Designing an antibody Fv against a YceI family protein

The target is a YceI family protein from Burkholderiales, or possibly one domain of it: MSRSALSLALAATVAATAANAQTVVRDGSEIAFTTRQMGVPVDGRFTQWQAQMRFDPKNPATGSVSFTIDTGSASFGASETDAEVKKPEWFYVVKFPRASFTSTGIQATGPGRYAVAGQLTIKGKAQPLTVPVQLAGDTASGSFAIKRLAFDIGSGDWADTSMVADEVQVRFKLKLAGLPK

The starting antibody, with its heavy and light chains each numbered sequentially, is: VH: QVQLVQSGAEVKKPGASVKVSCKASGYTSTNYLFHWVRQAPGQGLEWMGTIIVKSGATNYAQKFQGRVSMTRDTSTSTVYMELSSLRYEDTAVYYCARVEYLYDKSTKEYYLSESDYWGQGTLVTVSS VL: QSVLTQPASVSGSPGQSITISCTGTSSDFGPNAEVSWYQQHPGKAPKLMIYENSKRPSGVSSRFSGSKSGNTASLTISGLQAEDEADYYCFSILFFPFGVFGGGTKLTVL

Folding the sequences together gives this model.
């Protein structure tokens, strides 16, 4: 019989070195999208959203990005359309009031260019997405496409893409404060 | 040649319902939407709603939500508009208008036809 | 409710050109919005004169032309004739095919 003292391996939890936090300046920032109805482009935007960002251009892999979008803030400037997109067939805002993007990695792809990998969740459906970003001065911008039906946006009778296209182009322009020099 | 023939004029009392039919004649595809549009005496055109024939999907003007129902019967090439809880202000000529959408294989996009297909109009009079 | 704004009336003499305006909000008439124009004579169903901002259906006179710049669409009728006396409506389809008409313009040919 031997009494071995239980060696607890003390895993030193080193807090990951986080990049400095940034804030998004709402003036000069926009999250917009273009959909198509019978070949005609239709523009919309989200008027309420928030972001949490930590980014160091010298160490992009240490950064993180998180967005939360109020789905009830989708605006086409027409009351009928704005009301329709809140319904269960579309965003189902009562059940899913928020969409989100959470980064899983950030890589530099060139001078002032980055690829932000993450998960986009809309209507409870998560899809992987890598977002190309151009950082110029204090402004991060870019565009990417999504497939609306992968998120059940326009379900049931509206799943027919002959009326509303599956592809949606998303555009963003984010004015940032607190970027490292 | 496409013709849209609507049901005949109707006189209704306040609180009643009316159902107007619109039948397409001639050979057509199934890629249509129909608008229902009304015009009160001396007034302009007012869009009431749209039905997509292929899917049966409908969208209504907010003013008519809860009082209007649009349906189709693809076997008879007929669309219907029913307006309930009729008021004196619902006195109008009711039109159906058909828009065809076509698929361009080279662009892989749908687009609207140049076609101008309107029914002759149906007068609905609401009086006590 | 979205409404496209048109002048209530316009007038012109035979042989002149006239222009009817149709103004919406940026969401009604964003840079990609497509506008149609309808002519309506008394007691008749409307007739499509212009679609996709500027295109004419087969059988519509080249005296009718359309354009759109920003939030304003225009219908121009050249070589005005007595039979052009009618009501004119602009129309646009919003997303999820919600339609919106202008208030209409009465054209008088003097």
């Amino acid at each position: 019989m031997s009494r071995s003292a239980l060696s607890l391996a003390l895993a030193a939890t080193v807090a990951a070195t986080a990049a400095n936090a940034q804030t998004v300046v709402r003036d000069g920032s926009e999250i917009a999208f273009t959909t198509r109805q019978m070949g005609v482009p239709v523009d919309g935007r989200f008027t309420q959203w928030q972001a949490q960002m930590r980014f160091d251009p010298k160490n992009p892999a240490t950064g993180s990005v998180s967005f939360t979008i109020d789905t009830g803030s989708a605006s086409f400037g027409a009351s009928e359309t704005d009301a329709e997109v809140k319904k269960p067939e579309w965003f189902y805002v009562v059940k899913f009031p928020r969409a989100s993007f959470t980064s899983t990695g950030i890589q530099a792809t060139g001078p002032g260019r980055y690829a932000v990998a993450g998960q986009l969740t809309i209507k409870g459906k998560a899809q992987p997405l890598t977002v190309p970003v151009q950082l110029a001065g204090d402004t991060a911008s870019g565009s990417f496409a999504i497939k609306r039906l992968a998120f059940d946006i326009g379900s049931g009778d509206w799943a027919d893409t002959s009326m509303v296209a599956d592809e949606v182009q998303v555009r963003f322009k984010l004015k940032l404060a607190g970027l490292p020099k | 040649q496409v013709q849209l023939v609507q049901s005949g004029a109707e006189v209704k009392k306040p609180g009643a319902s009316v159902k107007v039919s619109c039948k397409a004649s001639g050979y057509t595809s199934t890629n249509y939407l129909f608008h229902w549009v009304r015009q009160a005496p001396g007034q302009g055109l007012e869009w009431m709603g749209t039905i997509i024939v292929k899917s049966g999907a409908t969208n209504y003007a907010q003013k008519f939500q809860g009082r209007v129902s649009m349906t189709r019967d693809t076997s008879t090439s007929t669309v219907y508009m029913e307006l309930s809880s009729l008021r004196y202000e619902d006195t109008a000529v009711y039109y159906c208008a058909r828009v065809e959408y076509l698929y361009d294989k080279s662009t892989k996009e749908y687009y609207l036809s140049e076609s101008d297909y309107w029914g002759q109009g149906t007068l609905v009079t609401v009086s006590s | 409710q979205s409404v496209l704004t048109q002048p209530a009336s316009v007038s012109g003499s035979p042989g002149q050109s006239i222009t009817i305006s149709c103004t919406g909000t940026s969401s009604d008439f964003g840079p990609n919005a497509e506008v149609s124009w309808y002519q309506q004579h008394p007691g008749k169903a409307p007739k499509l004169m212009i679609y996709e901002n500027s295109k004419r259906p087969s059988g519509v006179s080249s005296r009718f032309s359309g354009s759109k710049s920003g939030n304003t669409a225009s219908l121009t009728i050249s070589g005005l004739q007595a039979e052009d006396e009618a009501d004119y409506y602009c129309f646009s389809i919003l997303f999820f095919p919600f339609g919106v008409f202008g208030g209409g313009t009465k054209l008088t040919v003097l």

All structures and effects here are computed predictions, not measurements.

The first candidate carries light F96W, in CDR-L3, and is predicted to diminish binding. In the starting design, light F96 uses its backbone to hydrogen bond with target Q37. With tryptophan there, the antibody is no longer placed reliably on the target. Tryptophan has the same backbone groups, so the likely difficulty is fitting its larger double ring. The starting design remains the reference, the best design so far, on which each new candidate is built.

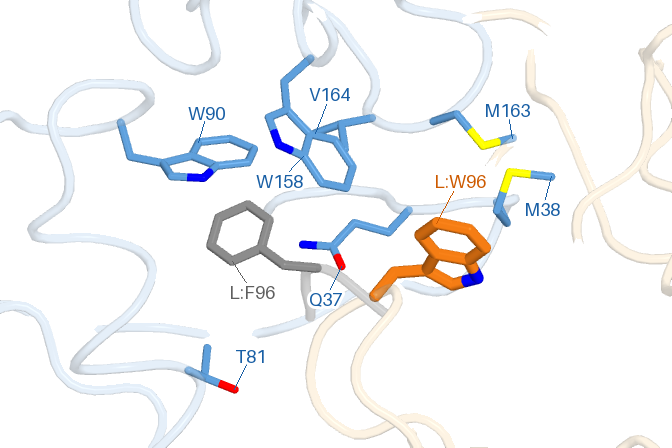
Light F96W is shown near target Q37, W90 and W158, with the old side chain gray, the new one orange and target residues blue. Throughout, dashed lines are the polar contacts of just the one model drawn; the discussion ignores those that don't recur across predictions.

Light L94S, in the same loop, is predicted to boost binding. Leucine and serine alike only graze target A78 and T81, so the local contacts do not explain the gain. The changes lie elsewhere: heavy K54 forms a salt bridge with target D160 and light S27 bonds to the backbone of target S79, while packing on target V40, P41 and M163 is lost. The smaller residue may let the antibody settle a little differently. This candidate becomes the reference.

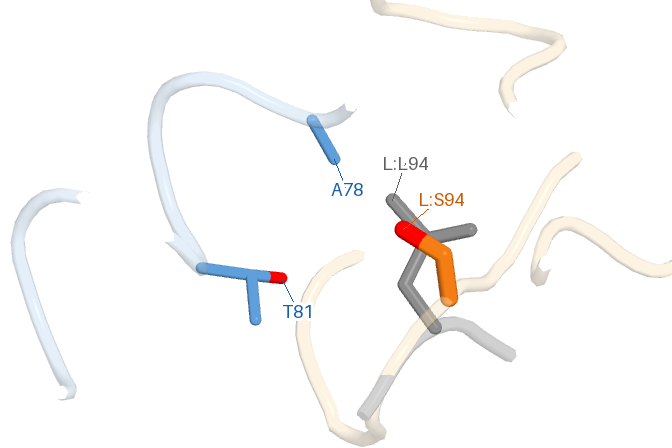
Light L94S is shown beside target A78 and T81.

Next comes light F95L, which is predicted to diminish binding sharply. The CDR-L3 phenylalanine rests against target V42, T81 and W90, bringing together a strand, a helix and a loop. The leucine version yields no dependable arrangement of the complex. Since leucine is also hydrophobic, the site probably needs the reach and flat face of a ring as well. The reference keeps light F95.

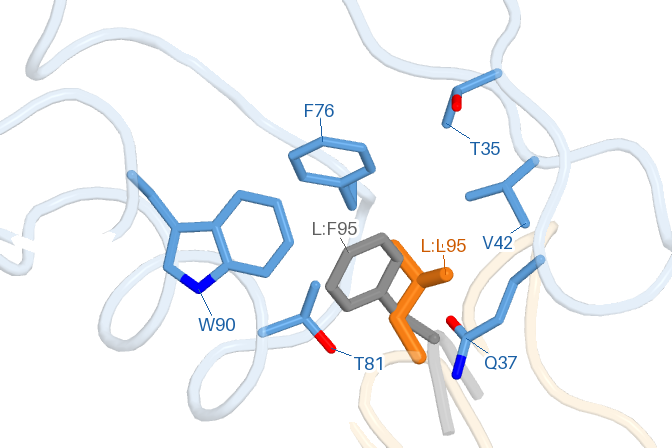
Light F95L is shown among target residues including V42, F76, T81 and W90.

Pairing heavy K54L with light F98V is predicted to diminish binding greatly. In the reference, heavy K54 in CDR-H2 pairs with target D160, and light F98 in CDR-L3 lies along E80, T81 and E84 of the target helix. Leucine cannot form that salt bridge, and valine offers the helix much less surface. The modelled placement becomes uncertain, and either mutation could be responsible. Both are dropped.

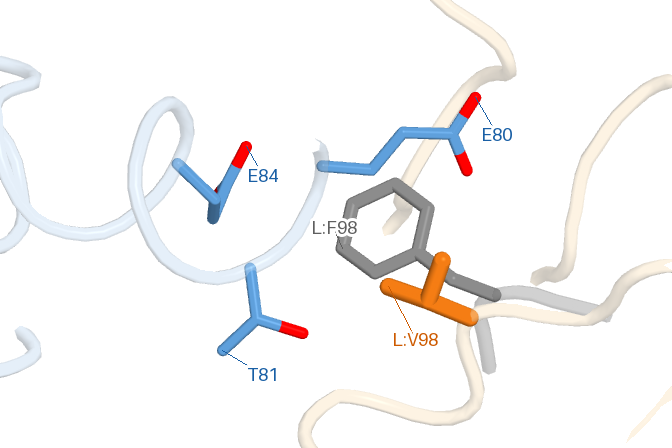
Light F98V is shown against target E80, T81 and E84.

With heavy G56Y, in CDR-H2, the prediction is diminished binding. The glycine sits at the edge of the interface, hardly reaching target D157. The tyrosine instead meets target E80, because the whole antibody docks differently. Its new contact therefore belongs to another, less favorable arrangement and cannot be read as an addition to the old interface. The reference is unchanged.

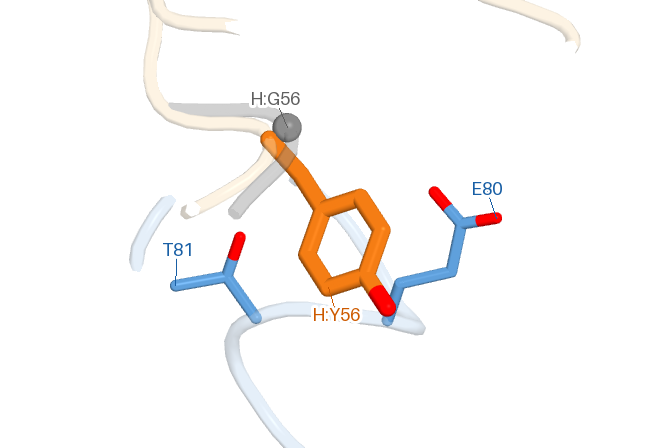
Heavy G56Y is shown near target E80 and T81, with the old binder laid onto the new pose.

Light P97F, back in CDR-L3, is predicted to boost binding greatly. The proline has no consistent partner in the reference, whereas phenylalanine nestles against target Q37, M38, W158 and M163. Flexible methionines and a tryptophan make good neighbors for an aromatic ring, which plausibly fills an underused hydrophobic patch. Removing proline also frees the backbone. Nearby, light S94 gains a backbone hydrogen bond to target Q37, and packing on target V40 and M163 returns through light E34 and heavy Y101. The salt bridge from heavy K54 disappears, yet this candidate becomes the reference.

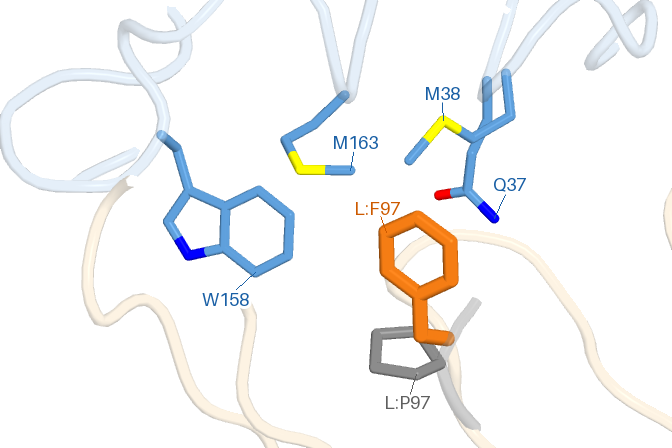
Light P97F is shown with target Q37, M38, W158 and M163.

Binding is predicted to stay about the same with heavy S55T. Serine and threonine at this CDR-H2 position both touch target D157 and hydrogen bond to its backbone, consistent with their shared hydroxyl group. Threonine also reaches target D160, and heavy K54 regains its salt bridge there, but these additions bring no clear benefit. The reference retains serine.

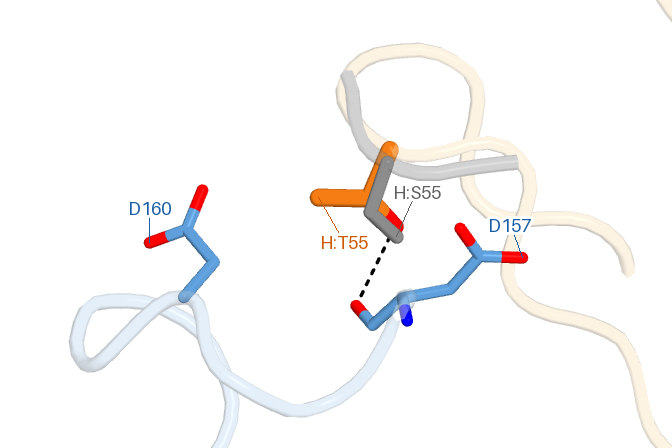
Heavy S55T is shown beside target D157 and D160.

Two CDR-H3 mutations made together, heavy E109Y and Y110T, are predicted to boost binding. At heavy 109, a salt bridge to target R36 gives way to a hydrogen bond, with packing on R36 and G39 preserved. Tyrosine suits an arginine neighbor because it offers both a hydroxyl and a broad surface. At heavy 110, threonine gives up contact with target S162 but keeps the backbone-to-backbone bond with G39. Heavy Y111 now also touches target G39, and heavy I52 reaches target W158, while light N32 loses its packing on target D43. The credit cannot be divided between the mutations, and both enter the reference.

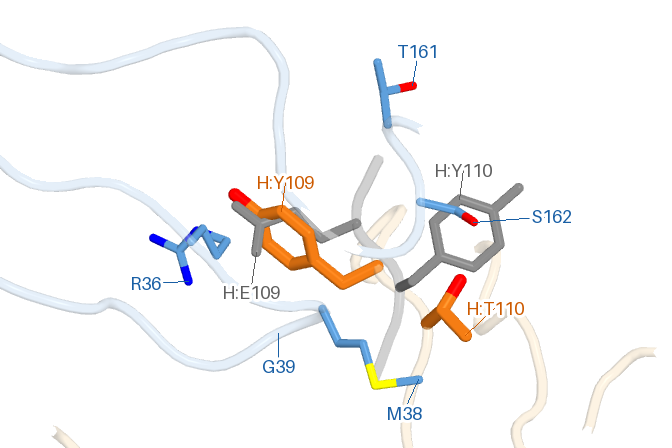
Heavy E109Y and Y110T are shown near target R36, M38, G39 and S162.

The candidate combining light F96I and F97V is predicted to diminish binding. Light F96 by now lies against target T81, E84, V85, W90 and W158, and isoleucine fails to reach T81 and V85. Valine at light 97 loses the ring's packing on target Q37, M38, W158 and M163. Heavy Y109 also loses its hold on target R36 and G39. Both new residues make backbone bonds to target Q37, which suggests that those bonds cannot make up for lost side-chain coverage. Both phenylalanines stay.

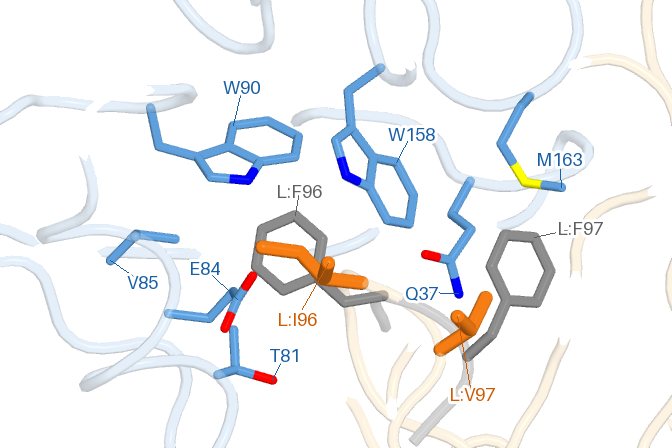
Light F96I and F97V are shown among target residues including Q37, V85, W90, W158 and M163.

A steep fall is the prediction for heavy S55V with light F98Y: together they greatly diminish modelled binding. Valine still touches target D157 and reaches D160, but has no hydroxyl to bond with the D157 backbone. Neighboring heavy A57 also loses contact with D157. Tyrosine at light 98 keeps the packing on target E80 and E84 and adds a hydrogen bond to E84. The missing bond at heavy 55 is a plausible cost, but the tyrosine could contribute, and the contacts do not readily explain so large a drop. Neither mutation is kept.

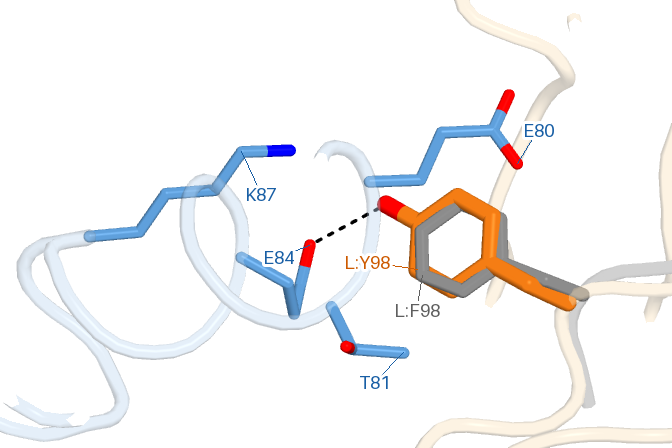
Light F98Y is shown alongside target E80, T81, E84 and K87.

Heavy G56N together with light S94L is predicted to boost binding. Asparagine, like glycine, only brushes target D157. Leucine keeps the backbone bond to target Q37 and adds packing on E80. Around it, light S2 in the framework hydrogen bonds to target E80, light S27 meets target G77, and light F96 reaches target F76. Light 94 thus returns to its starting residue, although replacing it was favorable earlier. Its preference may depend on the surrounding loop, which now carries light F97, but the contribution of heavy N56 cannot be separated. The pair becomes part of the reference.

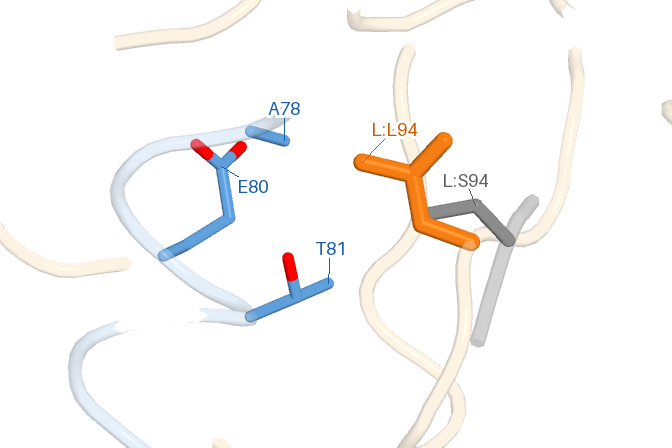
Light S94L is shown near target A78, E80 and T81.

Light N32K, in CDR-L1, leaves predicted binding essentially unchanged. Asparagine touches target P41 and hydrogen bonds to D43, while lysine keeps only the P41 contact. A positive charge near an aspartate looks attractive, but no salt bridge appears, and the lost hydrogen bond seems to matter little. The reference keeps asparagine.

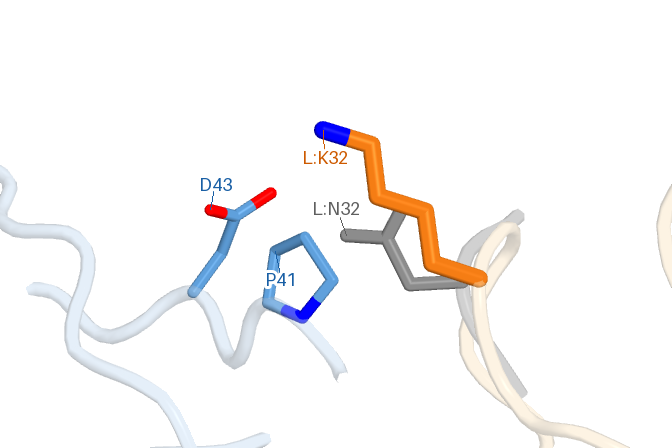
Light N32K is shown beside target P41 and D43.

For heavy N56Y, predicted binding again holds about level. Both side chains make only glancing contact with target D157, although heavy I52 loses its packing on target W158. Tyrosine at this position accompanied a different docking arrangement earlier, but is tolerated here. Its effect therefore seems to depend on the rest of the interface. Heavy N56 stays.

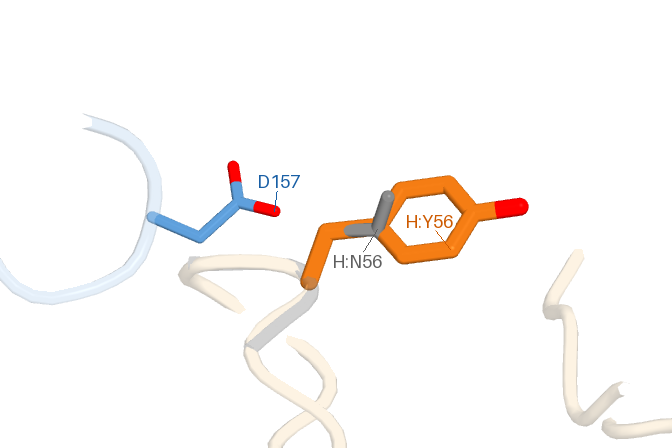
Heavy N56Y is shown near target D157.

Heavy T110E with light F96D is predicted to diminish binding severely. The glutamate exchanges the backbone bond with target G39 for hydrogen bonds to S162 and packing on S162 and M163. The aspartate keeps the backbone bond to target Q37 and gains a hydrogen bond to W90, but loses F76, T81 and V85 and brings a negative charge close to E84. Repulsion and the cost of moving a charge into hydrophobic surroundings are likely penalties, though the CDR-H3 shift may also contribute. Hydrogen bonds from heavy S55 to target D157 and from heavy Y109 to target R36 vanish too. Both mutations are rejected.

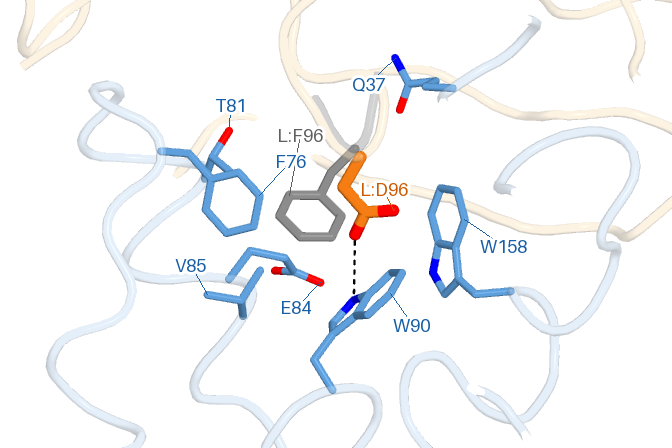
Light F96D is shown among target residues including F76, E84, V85, W90 and W158.

The best design overall is the reference established by heavy G56N and light S94L. It differs from the start by heavy G56N, E109Y and Y110T and light P97F, has a confidently modelled interface, and is predicted to bind far better.

Its sequence is: VH: QVQLVQSGAEVKKPGASVKVSCKASGYTSTNYLFHWVRQAPGQGLEWMGTIIVKSNATNYAQKFQGRVSMTRDTSTSTVYMELSSLRYEDTAVYYCARVEYLYDKSTKYTYLSESDYWGQGTLVTVSS VL: QSVLTQPASVSGSPGQSITISCTGTSSDFGPNAEVSWYQQHPGKAPKLMIYENSKRPSGVSSRFSGSKSGNTASLTISGLQAEDEADYYCFSILFFFFGVFGGGTKLTVL

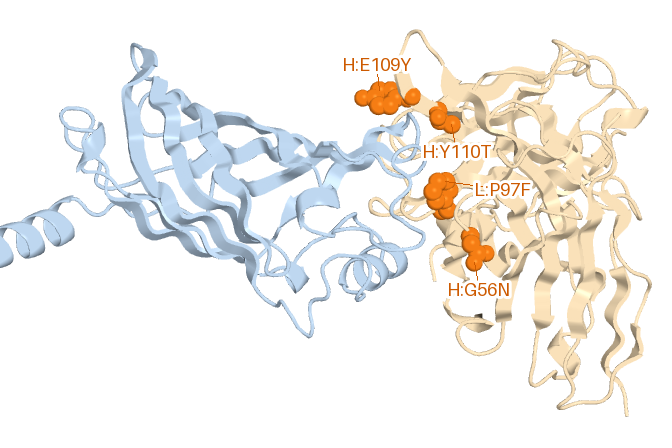
The final complex is shown with the target pale blue, the antibody pale orange and the side chains that differ from the start as orange spheres.

Against this target, the predictions chiefly favor a run of phenylalanines in CDR-L3. Light F95 covers target T35, Q37, V42, F76 and V164; light F96 lies against F76, W90 and the helix; light F97 fills the patch around M38, W158 and M163; and light F98 rests on E80, T81 and E84. The clearest single-mutation evidence is at light 95, 96 and 97, where phenylalanine outperforms leucine, tryptophan and proline respectively.

Around this core, the favored designs keep backbone bonds from CDR-L3 to target Q37 and from heavy 110 to target G39. They have a small hydroxyl side chain at heavy 55 for the target D157 backbone, and tyrosine at heavy 109, introduced with heavy T110, beside target R36. Light 32 and heavy 56 allow some variation, while light 94 appears to depend on context. The predictions argue against shrinking the CDR-L3 rings, enlarging light 96 or placing an acid near target E84. They also give little reason to pursue the salt bridge to target D160, which appears in favorable and unfavorable candidates alike.